Substitutions in a minibinder against non-specific lipid-transfer protein-like 1

A tyrosine on one of the target's strands lay among phenylalanines and aliphatic side chains, offering both a ring to lean against and a hydroxyl for hydrogen bonding. The target was non-specific lipid-transfer protein-like 1 from Syrphini, possibly a single domain of it, and the binder was a helical miniprotein of 65 residues. Every structure and binding outcome described here was predicted by computation, and none was measured.

Target sequence: MNSQVIIEKIMEKMQAVDPAERTIFVIYQFHFTKADGTPSKSFVFDLKDLKIYEGTTDKADGEVTIIDEDFYALVSKKMSLDEYIASGKAKMSGNVSDLKKLVEKYHI

Starting binder sequence: PISKEEEKIELKLEIEEQERKLIIIIRIIEKGKGGKESPKKYQKLFLKAFMKIFLAIIELILIVD

This is the structural model for those sequences.
């Protein structure tokens, strides 16, 4: 999985960072796939506690299903987000459709 | 070239802008519950803003030295 290397780099850099900035959306759930859509690994990017780990959580602010190479290209700036969205490959899944929880969590 | 501090400030401002957009999108979807707005129409806008915030935070992490 190509994104494993850059995820490990981010983990290393996170250890040098102070606790997370005040943002509304801080826990990101990713489901990585191969180019043909075959499931690969899932990772949780907990940017509040500055933790990244393999697995899933019921506390994610949103879930994204993304091809491994596309995630790598976005994070490494080889592809812009606008290009990715225009390609039509971007998918959100899971708890994003339950926006009531987000409103209650952040008092919006 | 801009300094690392200026780059951090620009990234934080972008995050704040995208958070405001997400708040508006959430309020529209919540207030539109019951058929005024299609949730699918706003899911793409939500995804774009949600991912812009993610990528900006990752960039902030990667420029820490």
């Amino acid at each position: 999985m190509n994104s494993q290397v850059i995820i490990e780099k981010i983990m290393e850099k996170m250890q040098a960072v102070d606790p997370a900035e005040r943002t509304i959306f801080v826990i990101y759930q990713f489901h990585f796939t191969k180019a043909d859509g075959t499931p690969s690994k899932s990772f949780v990017f907990d940017l509040k506690d500055l933790k990244i780990y393999e697995g899933t959580t019921d506390k994610a602010d949103g879930e994204v299903t993304i091809i491994d190479e596309d995630f790598y290209a976005l994070v490494s700036k080889k592809m812009s987000l606008d290009e990715y969205i225009a390609s039509g490959k971007a998918k959100m899944s899971g708890n994003v459709s339950d926006l009531k929880k987000l409103v209650e969590k952040y008092h919006i | 070239p801009i300094s690392k501090e200026e780059e951090k400030i620009e990234l934080k401002l972008e995050i704040e802008e995208q958070e405001r957009k997400l708040i508006i999108i959430i309020r529209i979807i919540e207030k539109g519950k019951g058929g005024k707005e299609s949730p699918k129409k706003y899911q793409k806008l939500f995804l774009k803003a949600f991912m812009k915030i993610f990528l900006a935070i990752i960039e902030l992490i990667l420029i820490v030295d």

That tyrosine was Y28. In the starting model, the binder's second helix laid F50, M51, F54, L55 and I58 across the hydrophobic surface around it, while the first helix met target residues such as I24, V103 and I108. Each trial made a substitution in the best design so far, called the reference.

Trial 1. Given E19Y, the binder was predicted to bind about as well as before. On the first helix, E19 had touched target T23 and I24 and hydrogen-bonded to the I24 backbone. The tyrosine kept I24, reached target Y106 and bonded to the backbone of target L102 instead. One set of contacts seemed to have been traded for another of similar value, and the starting design remained the reference.

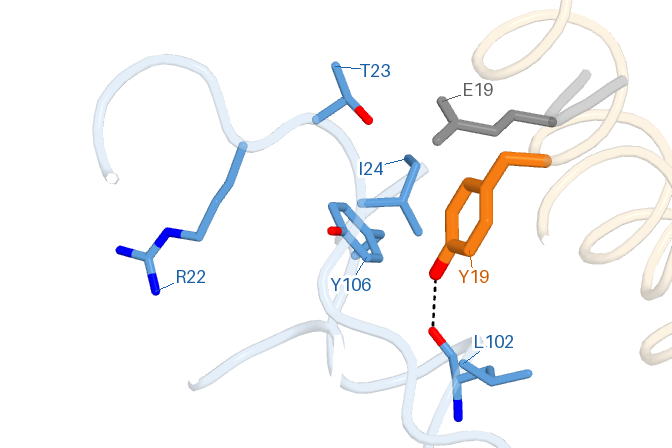
E19Y with target T23, I24, L102 and Y106, showing the old side chain in gray, the new one in orange and target residues in blue. Dashes in these pictures mark polar contacts in a single prediction; some don't hold up in repeat predictions, and the text doesn't count them.

Trial 2. The model indicated that F54Y weakened the interface. F54, on the second helix, had nestled among target Y28, F30, F45, L47 and F71, with its backbone hydrogen-bonded to Y28. The tyrosine retained the aromatic neighbours but lost L47 and that bond. Burying a hydroxyl without a partner is costly, which may explain why such a small addition hurt. F54 stayed.

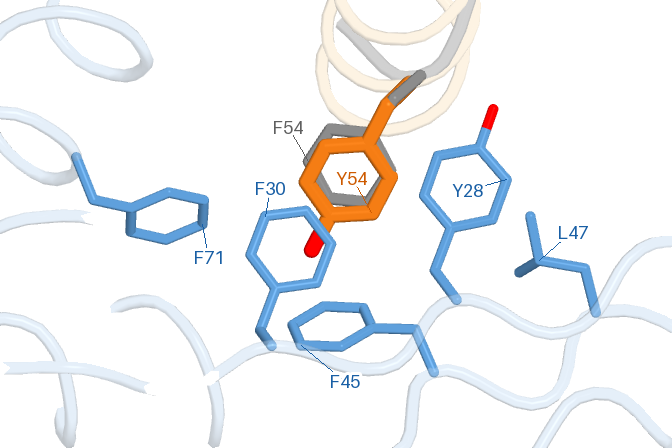
F54Y with target Y28, F30, F45, L47 and F71.

Trial 3. Between the reference and the L22D variant, the better predicted binder was the reference. Neither residue at this first-helix position made a lasting contact with the target, so direct contacts did not explain the result. Aspartate favors helices much less than leucine does and may have unsettled the binder itself. L22 was retained.

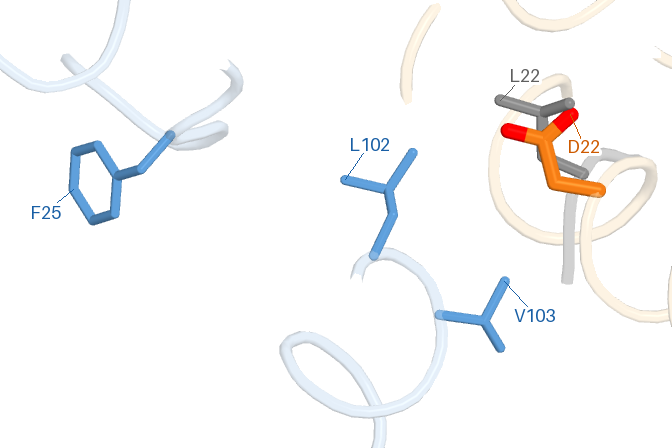
L22D with target F25, L102 and V103.

Trial 4. The I61P variant showed essentially unchanged predicted binding. Near the end of the second helix, I61 had rested against target K13 and M14, and proline touched both along with V17. Nearby, binder I58 and L62 lost contacts, and V64 lost its backbone hydrogen bond to target K13. Proline usually disrupts helices, but so close to the end its nonpolar ring may have been an adequate stand-in. The reference did not change.

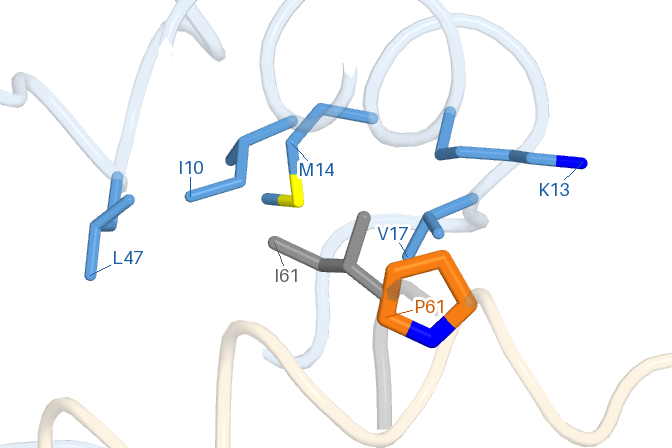
I61P with target I10, K13, M14, V17 and L47.

Trial 5. Compared with the reference, the L62D variant ranked about equally for predicted binding. L62, at the tip of the second helix, had leaned on target I10, whereas aspartate formed a salt bridge with target K13. The backbone bond from binder V64 to K13 disappeared. With both nonpolar and charged partners within reach, this position apparently accepted either chemistry. The substitution was not kept.

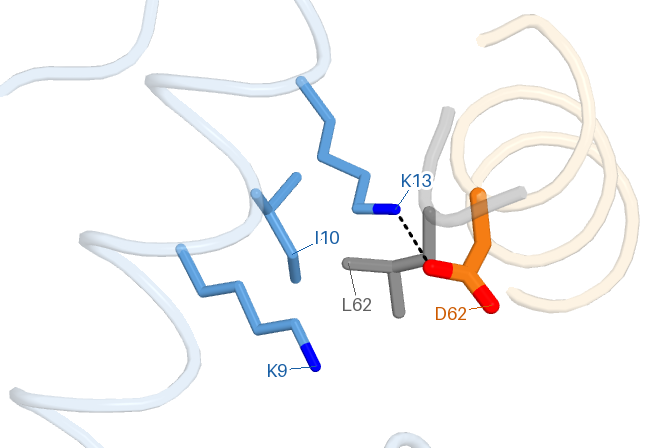
L62D with target K9, I10 and K13.

Trial 6. With E30K, the binder was expected to bind the target better. E30, on the first helix, had only grazed target K100. The lysine lay against target V103 and hydrogen-bonded to the backbone of I108, the last residue of the target sequence. Binder I23 and I26 also gained contact with target Y106, and I26 with L102. Lysine's long nonpolar stem and terminal amine plausibly suited this patch and drew the helix closer. The E30K variant became the reference.

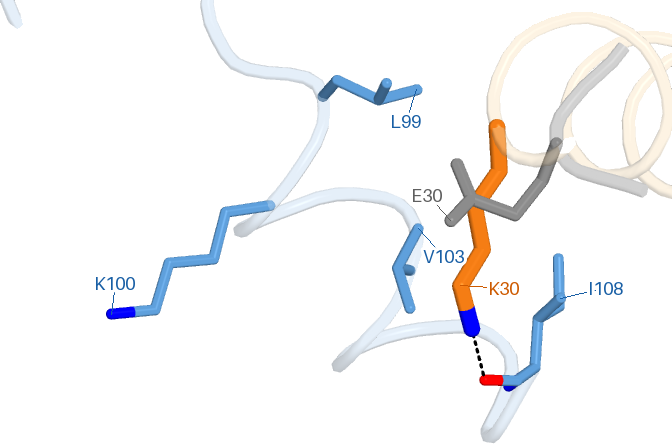
E30K with target L99, K100, V103 and I108.

Trial 7. According to the model, F50Q weakened the interface. In the new reference, F50 on the second helix covered target V26, Y28, G62 and V64. Glutamine kept the backbone bond to Y28 and added hydrogen bonds to Y28 and the target D61 backbone, but gave up the ring's packing. Binder K30 also lost target V103. The polar bonds probably could not repay the loss of buried nonpolar surface, and F50 was kept.

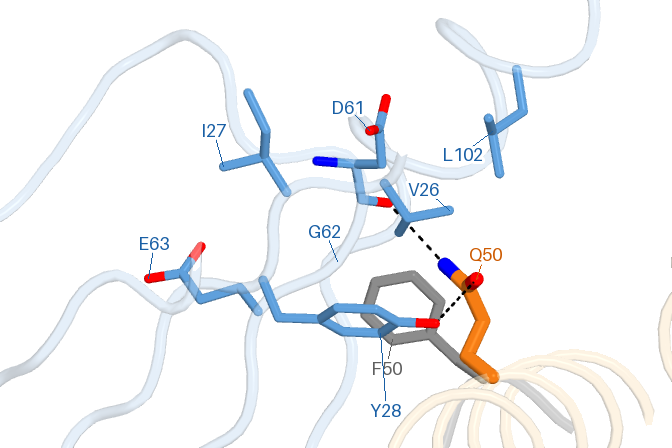
F50Q with target V26, Y28, D61 and G62.

Trial 8. Of the reference and the L55S variant, the reference was the better predicted binder by a wide margin. L55 had reached from the second helix to target L74 and V75, while serine made no persistent contact. On the first helix, I26 and K30 lost contacts too. A small polar side chain likely left this hydrophobic patch uncovered and let the binder shift. The leucine stayed.

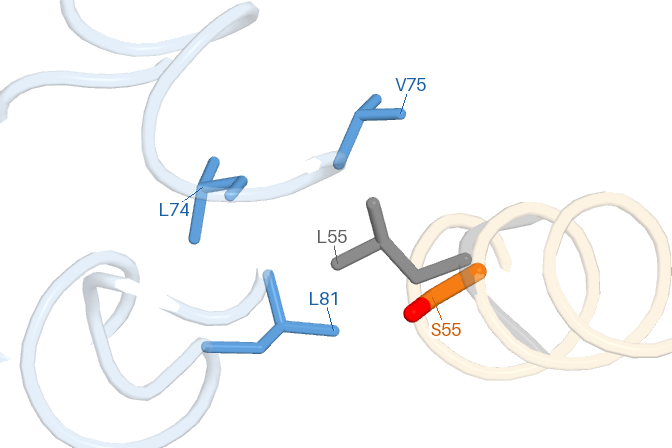
L55S with target L74, V75 and L81.

Trial 9. The F50Y variant showed poorer predicted binding. The tyrosine stayed against target Y28 and G62, exchanged V26 and V64 for F25 and D61, and hydrogen-bonded to the backbones of target I27 and G62. Along the same helix, binder L47 and M51 lost contacts, and K52 lost its salt bridge to target D82. As with glutamine, extra hydrogen bonds brought no benefit, suggesting that this site preferred a wholly nonpolar ring. The reference stood.

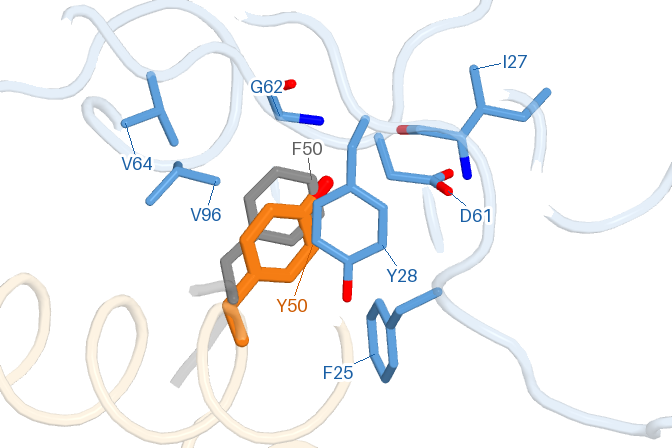
F50Y with target F25, I27, Y28, D61, G62 and V64.

Trial 10. Set against the reference, the F54H variant ranked far lower for predicted binding. F54 had sat among target Y28, F30, F45 and F71, but with histidine the model could not place the binder reliably, so no new contacts could be read. Histidine is smaller and more polar than phenylalanine, and presumably fitted this oily pocket poorly. It was discarded.

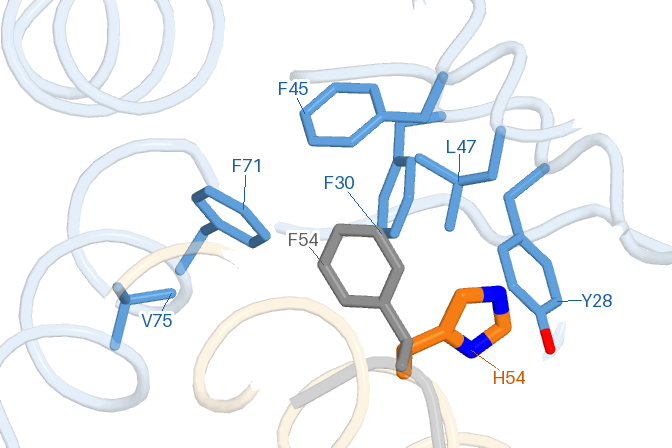
F54H with target Y28, F30, F45 and F71.

Trial 11. Given I53Q, the binder was predicted to bind less well. I53, on the second helix, had just brushed target Y28, and glutamine formed a hydrogen bond with it. Meanwhile, binder F50 lost its backbone bond to Y28, and binder L47 and M51 lost target S93 and M92, respectively. The new bond may have displaced an existing one and disturbed the packing nearby. I53 remained.

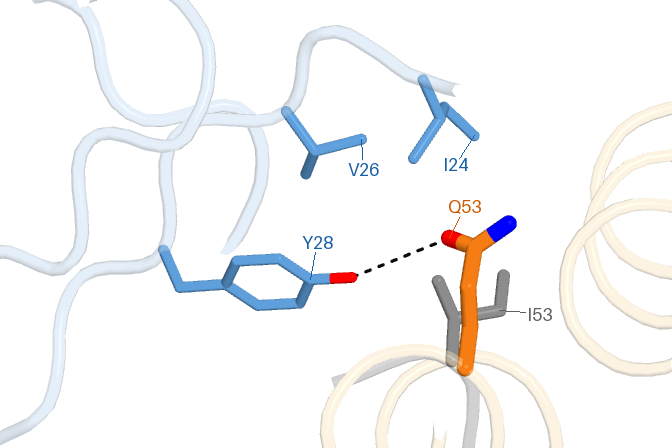
I53Q with target I24, V26 and Y28.

Trial 12. The model suggested that R27Y weakened the interface. R27, on the first helix, had lain against target I108, whereas tyrosine found no regular partner. Its binder neighbour I26 also lost target Y106. A long, flexible side chain may have followed the end of the target chain more easily than a rigid ring could. The arginine was retained.

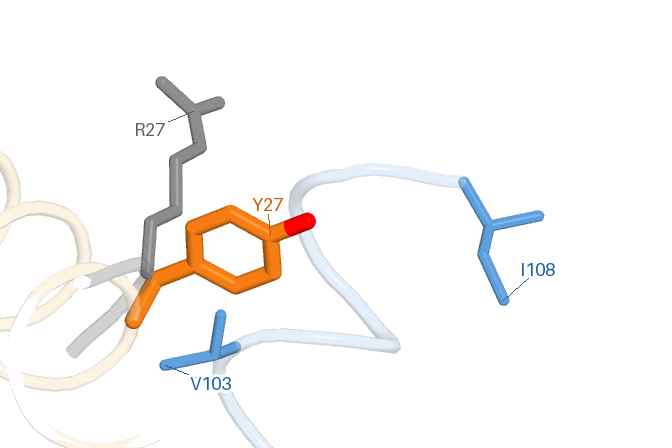
R27Y with target V103 and I108.

Trial 13. Between the reference and the E59R variant, the better predicted binder was the variant. On the second helix, E59 had touched target K77 and formed a salt bridge with it. Arginine kept the contact but put positive charges close together, which would ordinarily be unfavorable. However, binder E7 now paired with K77, binder I15 reached target I24, and binder F50 reached target D61. These gains may have outweighed the repulsion, although the local contacts alone did not explain the result. E59R was carried forward with E30K as the new reference.

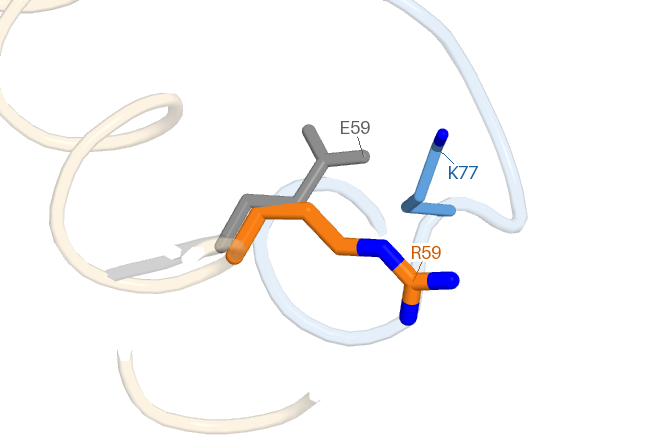
E59R with target K77.

Trial 14. The M51F variant showed weaker predicted binding. M51, on the second helix, had fitted among target F30, V64, L81 and M92. Phenylalanine kept most of these, exchanging M92 for Y84. Binder F46 gained contacts, but I15 lost target I24, and E19 lost its packing and hydrogen bond with target Y106. The bulkier, stiffer ring may have shifted the binder at the first helix's expense. M51 stayed.

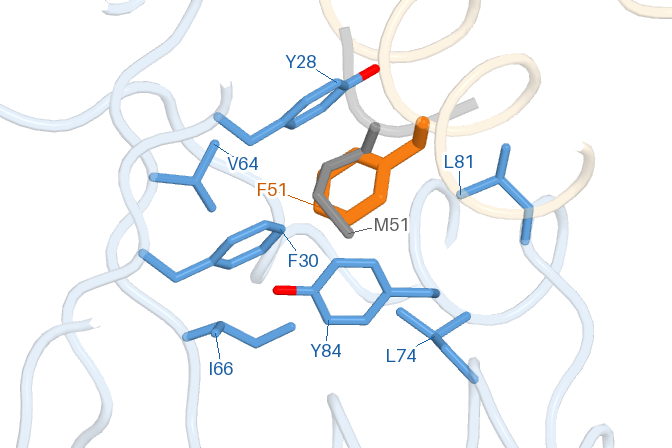
M51F with target F30, V64, L81 and Y84.

Trial 15. Measured by predicted binding, the K52R variant ranked about level with the reference. Both side chains formed a salt bridge from the second helix to target D82, and nothing else changed. Either positive group appeared to serve, and the reference kept its lysine.

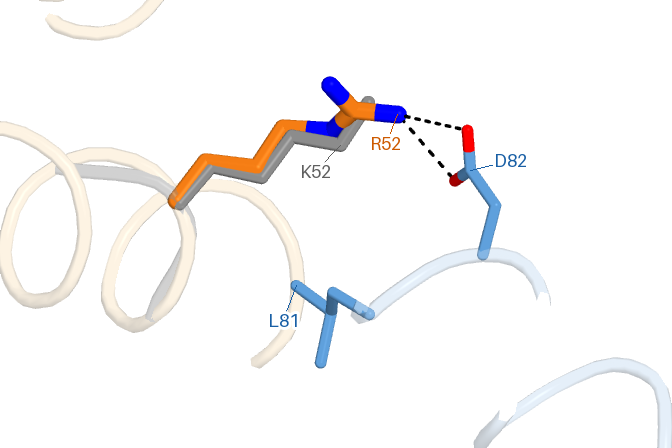
K52R with target L81 and D82.

Trial 16. With I61A, the binder was expected to bind far worse. I61 had covered target K13, M14 and V17, while alanine scarcely reached K13. Binder I15, I26 and I29 lost contacts on the first helix as well. Proline had touched those same target residues and been tolerated in the starting design, so this position seemed to need nonpolar bulk more than a strong helix former. I61 was kept.

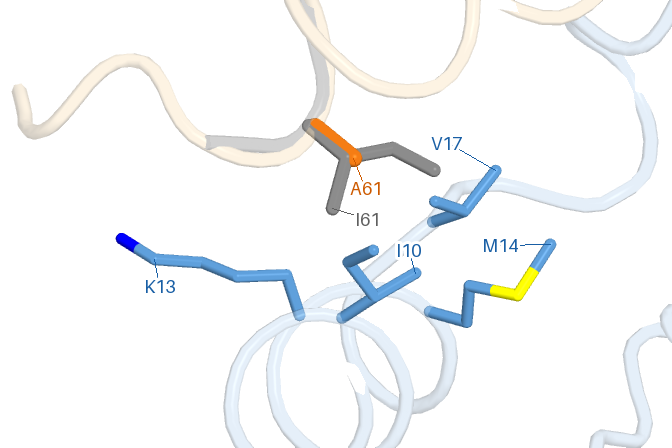
I61A with target I10, K13, M14 and V17.

Trial 17. The model indicated that F54V greatly weakened the interface. Valine still touched target Y28 and F30 but lost F45, L47, F71 and the backbone bond to Y28. Binder I15 and E19 also came away from target I24. Together with tyrosine and histidine, this suggested that the pocket needed a side chain both large and nonpolar. F54 remained.

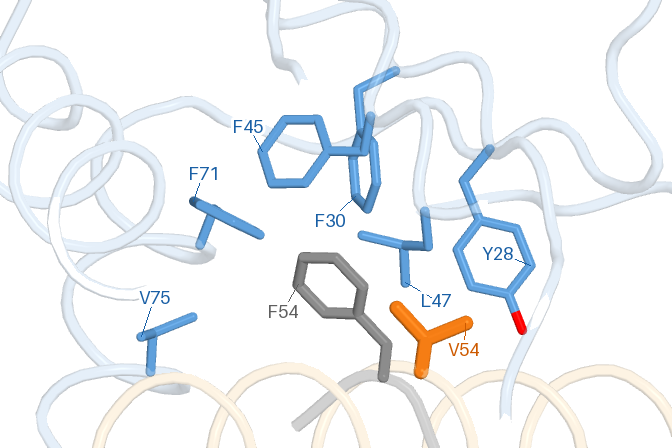
F54V with target Y28, F30, F45, L47 and F71.

The best design overall carried E30K/E59R. It ranked far above the start for predicted binding, and its interface was modelled with confidence.

Final binder sequence: PISKEEEKIELKLEIEEQERKLIIIIRIIKKGKGGKESPKKYQKLFLKAFMKIFLAIIRLILIVD

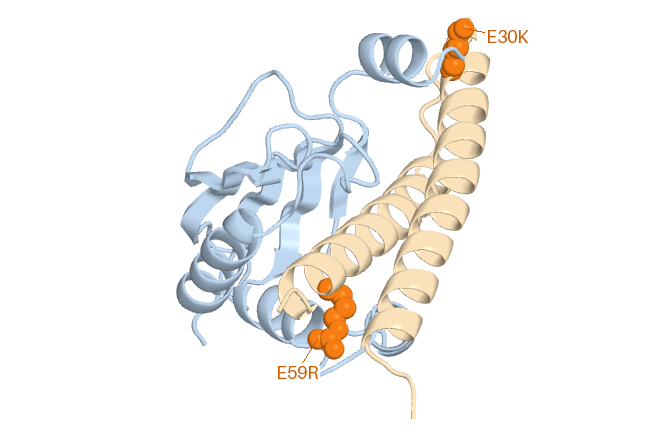
The whole final complex, with the target in pale blue, the binder in pale orange and the side chains that differ from the start as orange spheres.

For this target, the predictions favored a hydrophobic second helix: phenylalanine at binder position 54 in the aromatic pocket, phenylalanine at 50 beside target Y28, flexible methionine at 51, leucine at 55 against target L74 and V75, and enough nonpolar bulk at 61 to cover target K13, M14 and V17. On the first helix, they favored long, basic side chains at 27 and 30 near target I108. Arginine was preferred to glutamate at 59, possibly for indirect reasons. Position 52 accepted lysine or arginine opposite target D82, and 19 and 62 each tolerated a change of chemistry. The changes to avoid were smaller side chains at 54, 55 or 61, polar groups at 50, 53 or 54, rings at 27 or 51, and aspartate at 22.